Biochemist: The target is a DUF370 domain-containing protein from Bacillota: MYLHLGGDRLVLLSQVVAIMEAGSSAMRAYAARAEAEGKLDPCRDGQVHAYVVTRDRVYASAISAATLQRRAVLAGRGLLNEG

The starting antibody Fv is: VH: EVQLQQSGPELVQPGASVKISCKTSGYTFNIGLMHWVKQSHGKSLEWIGGIGLEVDVTSYKQSFKDKATLTVDKSSSTAYMELNSLTSEDSAVYYCATTNFGYWGQGTLVTVSA VL: DILLTQSPAILSVSPGERVSFSCRASQSVDNRLHWFQQRINGSPRLLIEYASRSISGIPSRFSGSGSGTDFTLTINSVESEDIADYYCQQSYSGVPTFGSGTKLEIK

In silico complex, binder last:
Amino acid sequence: MYLHLGGDRLVLLSQVVAIMEAGSSAMRAYAARAEAEGKLDPCRDGQVHAYVVTRDRVYASAISAATLQRRAVLAGRGLLNEG
Amino acid sequence: EVQLQQSGPELVQPGASVKISCKTSGYTFNIGLMHWVKQSHGKSLEWIGGIGLEVDVTSYKQSFKDKATLTVDKSSSTAYMELNSLTSEDSAVYYCATTNFGYWGQGTLVTVSA
Amino acid sequence: DILLTQSPAILSVSPGERVSFSCRASQSVDNRLHWFQQRINGSPRLLIEYASRSISGIPSRFSGSGSGTDFTLTINSVESEDIADYYCQQSYSGVPTFGSGTKLEIK
Repeated sequence: MYLHLGGDRLVLLSQVVAIMEAGSSAMRAYAARAEAEGKLDPCRDGQVHAYVVTRDRVYASAISAATLQRRAVLAGRGLLNEG
Repeated sequence: EVQLQQSGPELVQPGASVKISCKTSGYTFNIGLMHWVKQSHGKSLEWIGGIGLEVDVTSYKQSFKDKATLTVDKSSSTAYMELNSLTSEDSAVYYCATTNFGYWGQGTLVTVSA
Repeated sequence: DILLTQSPAILSVSPGERVSFSCRASQSVDNRLHWFQQRINGSPRLLIEYASRSISGIPSRFSGSGSGTDFTLTINSVESEDIADYYCQQSYSGVPTFGSGTKLEIK
């Protein structure tokens, strides 16, 4: 089961630790530290609205945290169709 | 359109210091680091360090920790790099670049006269 | 630090030819390998990210492939405006490193 992050980017749902809104200074600092460690997958598609945190990396997404969280719930229940 | 505008060329004497600026402009700017990169004449690109424009994160390549100091003026969206105790080995073009090096400044030539 | 070795140092080709640039990493960098173009007196310009992902605004003749330690940038049909130095760069570690570069010359 995969979580779609926008564009061609996918993450295994089992690796997702958290999905967070990008608005807080704490989350922005977390992402900047991840970048300094080589662990950030940045977003080039516009303004960052969410970060998907996995065990190994942090993924920036232009898709809102609420939307990504909904996708994760539906994917975990097998409710997202491939078409 | 994201743009990085750097300060102009510098001609300095050995032992002096220089401070290079990099001002950002554009509609969206990804949260992350502003990177600084050195390119000596006829050589490849060498990462110096990175600094958060909005957050208090600074990272240096170990070899530049005693040479470079990175700072930010958040109100003007301007990053700075100060190079101290200049020698001829510091003569180079210095670039600023955004997260993942997606956008680059025009470069600042620093020439240290012998 | 992760060493990126580019070969050859100079490529000399005719317009319209296909050309390939090689980059080899000293350890696996997964797909965190990116390609840049630098024209004379210009700043580096991102061409390909994450080994093979295309960048908006870059001509489709540029493509990338590879993973792990061996990576290739390809120009399908070289144009005179492609005269430049080409660099690979890894973002796998917290210390970004760039390759030694390959100069492309057009006959």

How does it sit?

Structural biologist: All structures and outcomes here are computed, with no experimental check. Numbering is sequential along each chain, and residues without VH or VL are the target's. The VH loops cover the helix from Arg28 to Ala36 and reach Pro42 in the following loop, where VL meets Asp41 and Arg44.

Biochemist: VH Leu33 rests on Glu35 and Ala36, with a backbone hydrogen bond to Glu35, while VH Asn30 has no stable contact. What happens with VH Asn30Ser/Leu33Ile?

Structural biologist: Predicted binding falls sharply, and no reliable pose emerges. Isoleucine's branch near the backbone may fit the helix poorly, though either substitution could be responsible.

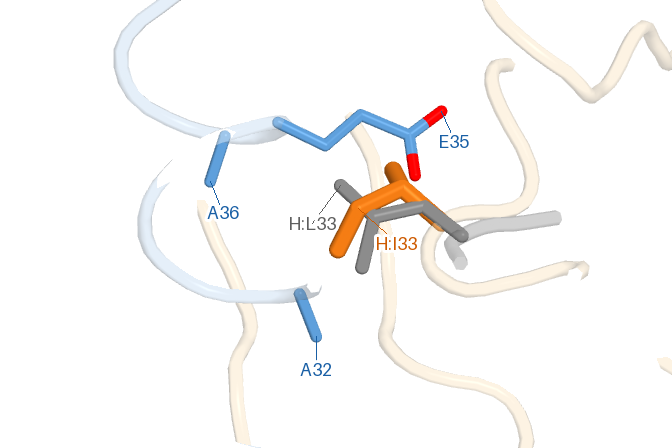
VH Leu33Ile beside Ala32, Glu35 and Ala36, with the old side chain gray, the new orange and target residues blue. These views use one predicted model apiece and draw its polar contacts as dashes; some don't hold up in repeat predictions, and the text doesn't count them.

Biochemist: Imagine VH Leu33Thr/VL Ser91Glu, changing that leucine and a serine that grazes Gly38. How does affinity compare?

Structural biologist: It is predicted to be lower, with the placement uncertain. Threonine offers less hydrophobic surface, and the added charge may also cost something.

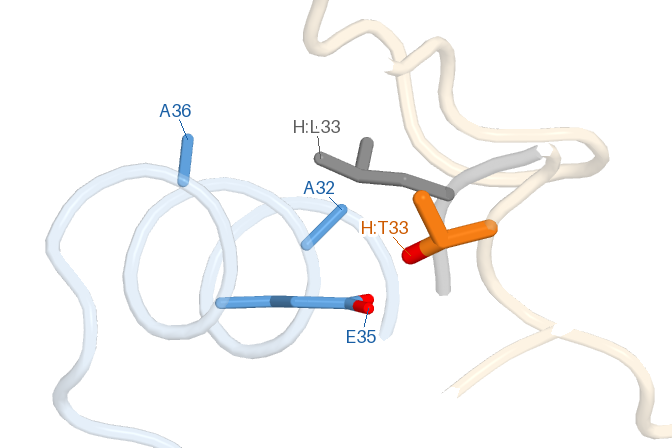
VH Leu33Thr, overlaid on the earlier pose, near Ala32, Glu35 and Ala36.

Biochemist: Does VH Leu33Met/VL Glu49Ala bind more tightly or more loosely? That framework glutamate forms a salt bridge with Arg44.

Structural biologist: Far more loosely, by prediction, and without a dependable pose. Losing both the charge pair and leucine's shape plausibly weakens two anchors together.

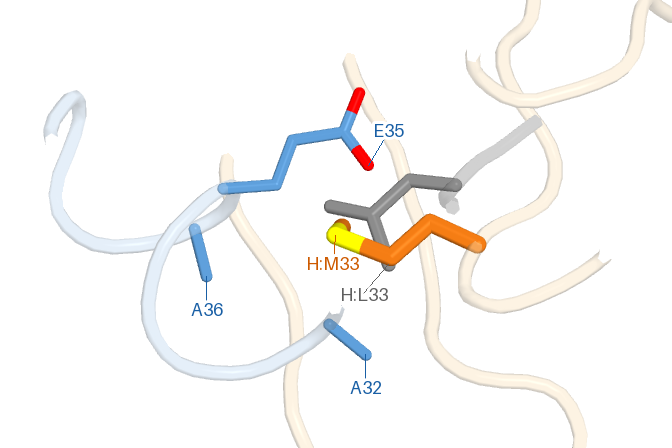
VH Leu33Met beside Ala32, Glu35 and Ala36.

Biochemist: VH Val57 touches Ala32 and Arg33, and VH Asn100 touches Pro42. Would VH Val57Trp/Asn100Trp beat the starting design?

Structural biologist: No, it is expected to fall short. VH Trp57 meets Ala36, while VH Trp100 lies against Leu40 and Pro42, with backbone-mediated hydrogen bonds to Glu35, Leu40 and Arg44. These added contacts don't explain the loss, though the rings may be too bulky.

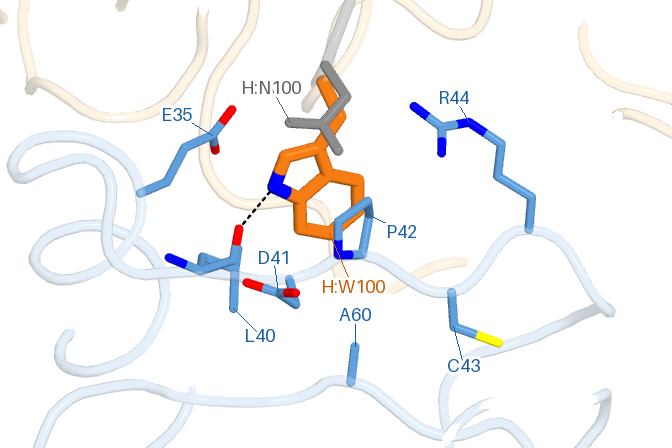
VH Asn100Trp among Glu35, Leu40, Pro42 and Arg44.

Biochemist: VH Thr28 has no lasting target contact. Is VH Thr28Val likely to gain or lose affinity?

Structural biologist: Neither, as predicted affinity roughly holds. Valine finds no partner either, and the starting design remains the current lead.

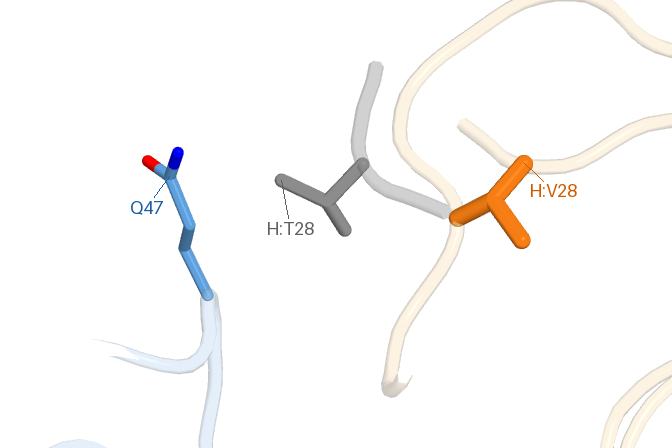
VH Thr28Val near Gln47.

Biochemist: VL Arg32 lies against Arg57, although both are positive. Would VL Arg32His bind less well?

Structural biologist: Yes, less well in the prediction. Histidine only brushes Arg57, and VH Thr99 loses Pro42. Arginine's reach may be worth more than the repulsion costs.

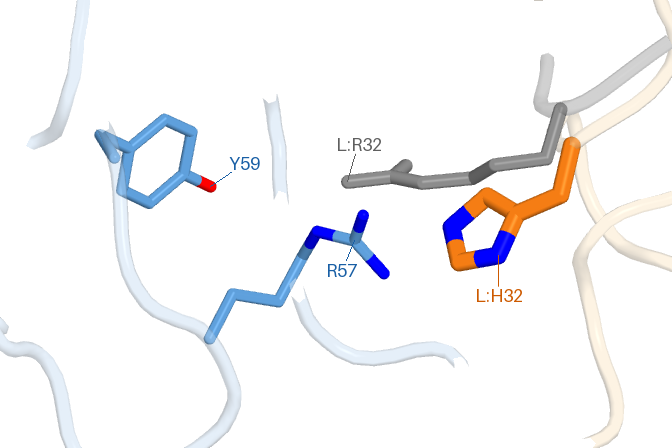
VL Arg32His near Arg57 and Tyr59.

Biochemist: What happens with VH Thr28Asn/Leu33Gly, replacing the unengaged threonine and the leucine on Glu35 and Ala36?

Structural biologist: Computed binding drops steeply, leaving no trustworthy pose. Glycine has no side chain to cover the helix, a likely contributor.

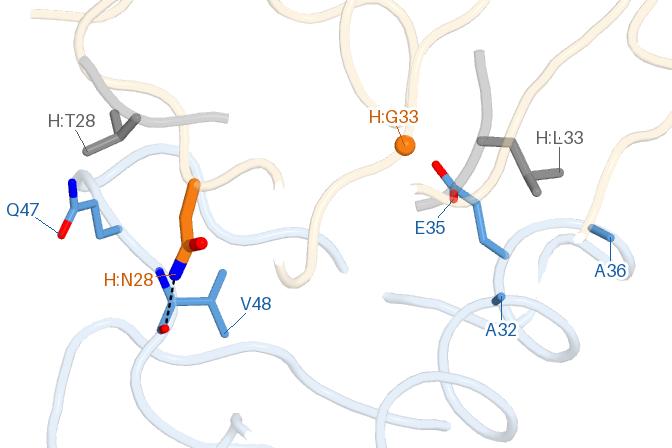
VH Thr28Asn/Leu33Gly with Glu35, Ala36, Gln47 and Val48.

Biochemist: Picture VH Val57Arg/VL Arg32Lys, altering the valine on Ala32 and Arg33 and the arginine on Arg57. How does it compare?

Structural biologist: Expected affinity is much lower, and the pose is unresolved. A positive charge near Arg33 may be repelled, and lysine may not reproduce arginine's packing.

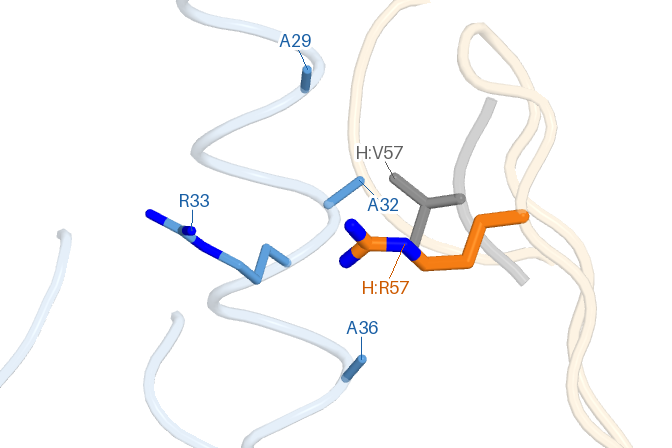
VH Val57Arg beside Ala29, Ala32, Arg33 and Ala36.

Biochemist: Is VH Val57Tyr/Asn100Gln tighter or looser? It changes that same valine and the asparagine on Pro42.

Structural biologist: Tighter, as modelled, so it becomes the current lead. VH Tyr57 rests on Ala36, while VH Gln100 contacts Glu35 and Pro42 and hydrogen-bonds to the Leu40 backbone. VH Thr99 gains a backbone hydrogen bond to Arg44, and VL Arg53 a salt bridge with Asp41. Glutamine may supply reach without tryptophan's bulk, but the two substitutions aren't separated.

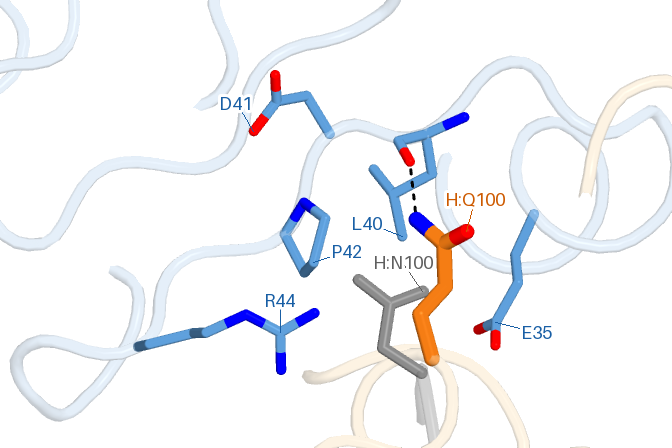
VH Asn100Gln among Glu35, Leu40, Pro42 and Arg44.

Biochemist: Would VH Leu33Arg/VL Tyr92Ile beat that lead? The leucine still covers Glu35 and Ala36, and the tyrosine skims Glu37 and Gly38.

Structural biologist: It is predicted to fall far short. VH Arg33 keeps both neighbours and forms a salt bridge with Glu35, and VL Ile92 stays marginal. However, backbone hydrogen bonds from VH position 33 to Glu35 and from VH Thr99 to Arg44 disappear, suggesting that the charge pair comes at the expense of fit.

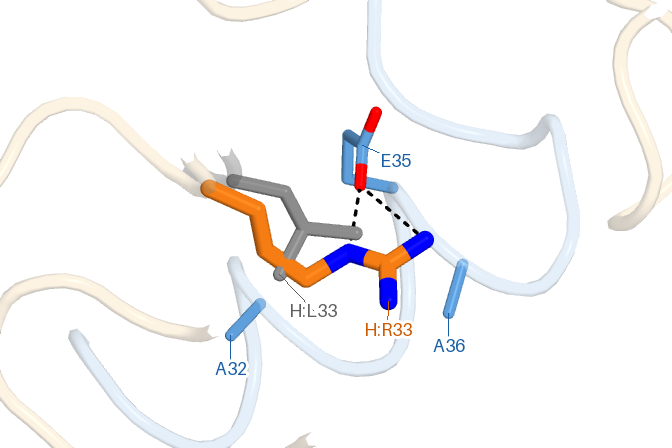
VH Leu33Arg beside Ala32, Glu35 and Ala36.

Biochemist: VH Phe29 has no stable contact, while VL Tyr50 touches Asp41 and Arg57 and hydrogen-bonds to the Leu40 backbone. Does VH Phe29Met/VL Tyr50Met gain or lose?

Structural biologist: It gains predicted affinity, and both substitutions carry forward. VH Met29 has no steady partner, VL Met50 keeps only Asp41, and VH loses some contact with Gln47 and Val48. The contacts don't account for this gain.

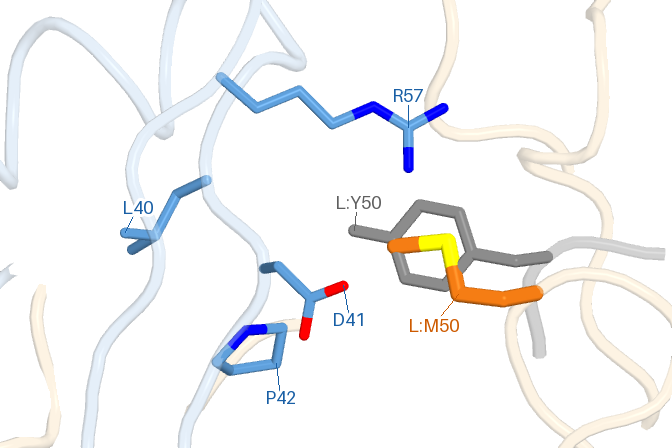
VL Tyr50Met near Leu40, Asp41, Pro42 and Arg57.

Biochemist: VH Tyr27 now leans on Gln47. Would VH Tyr27Trp bind less well than the current lead?

Structural biologist: Yes, far less well, by prediction. Tryptophan makes no lasting contact, and VH Thr99 loses its bond to Arg44. The larger ring may shift how the loops sit.

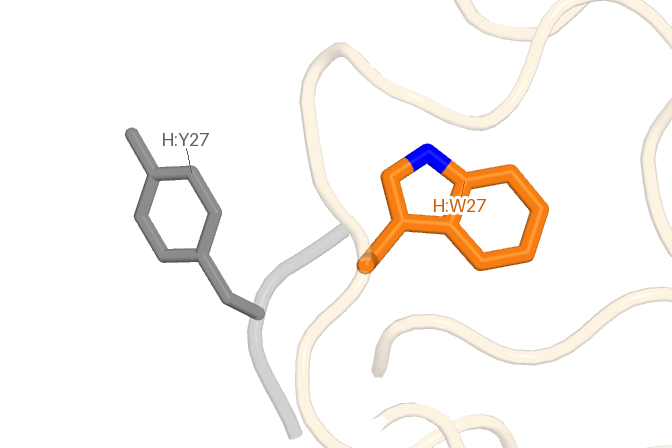
VH Tyr27Trp, with the earlier binder overlaid on the new pose.

Biochemist: VH Gln100 touches Glu35, Leu40 and Pro42, and VL Met50 touches Asp41. What happens with VH Gln100Gly/VL Met50Tyr?

Structural biologist: Modelled binding decreases greatly. VH Gly100 makes backbone hydrogen bonds to Glu35 and Arg44, but glutamine's packing and its bond to Leu40 are gone. VL Tyr50 meets Asp41 and Pro42. The missing side chain probably matters, although restoring tyrosine could contribute.

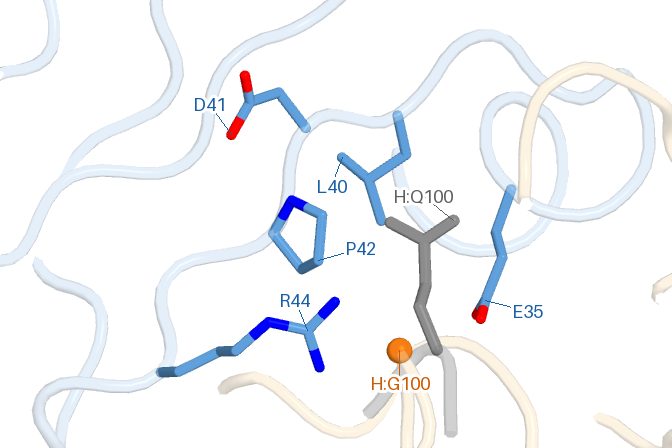
VH Gln100Gly among Glu35, Leu40, Pro42 and Arg44.

Biochemist: VL Arg32 touches Arg57 and hydrogen-bonds to the Gly38 backbone, and VL Glu49 pairs with Arg44. How would VL Arg32Asp/Glu49Leu compare?

Structural biologist: Its computed affinity is far lower, with no convincing pose. Any attraction between aspartate and Arg57 apparently cannot repay the interactions given up.

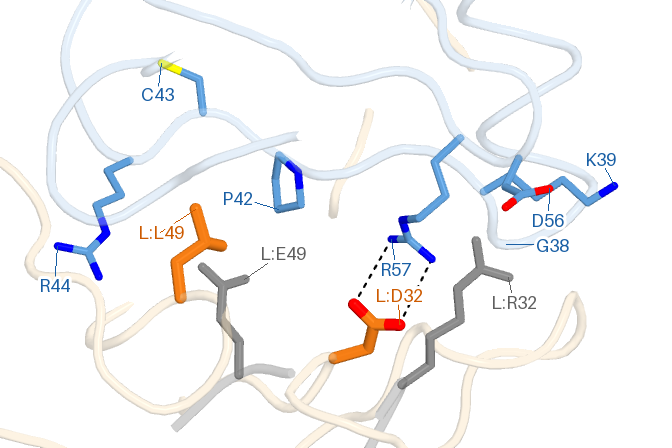
VL Arg32Asp/Glu49Leu with Gly38, Arg44 and Arg57.

Biochemist: VH Gly32 scarcely reaches Glu35. Is VH Gly32Tyr tighter or looser?

Structural biologist: Tighter in the prediction, making it the current lead. The ring nestles among Arg28, Ala31, Ala32, Leu40 and Tyr51, and the residue hydrogen-bonds to Tyr51. Its VH neighbours gain contacts with Arg28, Gly46 and Gln47. Tyrosine seems to fill a largely hydrophobic space that glycine leaves empty.

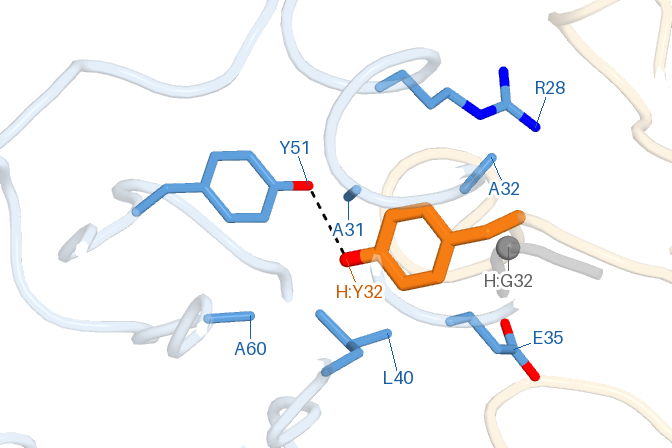
VH Gly32Tyr among Arg28, Ala31, Ala32, Leu40 and Tyr51.

Biochemist: Which design comes out best overall?

Structural biologist: The one carrying VH Phe29Met/Gly32Tyr/Val57Tyr/Asn100Gln and VL Tyr50Met, which has a confidently modelled interface and is predicted to bind far better than the start: VH: EVQLQQSGPELVQPGASVKISCKTSGYTMNIYLMHWVKQSHGKSLEWIGGIGLEVDYTSYKQSFKDKATLTVDKSSSTAYMELNSLTSEDSAVYYCATTQFGYWGQGTLVTVSA VL: DILLTQSPAILSVSPGERVSFSCRASQSVDNRLHWFQQRINGSPRLLIEMASRSISGIPSRFSGSGSGTDFTLTINSVESEDIADYYCQQSYSGVPTFGSGTKLEIK

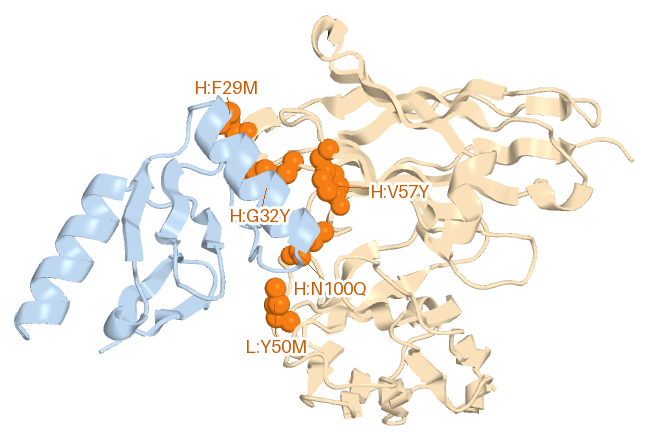
The final complex, with the target pale blue, the binder pale orange and side chains that differ from the start as orange spheres.

Biochemist: So what does this target want from a binder?

Structural biologist: Along the helix, the predictions favor tyrosine at VH 32, reaching Leu40 and Tyr51, and leucine at VH 33, with VH His35 bonding to Glu35 and VH Glu54 pairing with Arg28. Along the loop, they favor glutamine's long amide at VH 100 and complementary charges: VL Glu49 for Arg44 and VL Arg53 for Asp41. VH Gln100, VH Tyr57 and the two methionines are supported only by paired substitutions.

Single substitutions argue against trading VH Tyr27 for tryptophan or VL Arg32 for histidine, and the tryptophan pair at VH 57 and 100 is also disfavored. Every round replacing VH Leu33 or VL Glu49 lowers predicted binding, always alongside another change, so keeping both is the safer choice.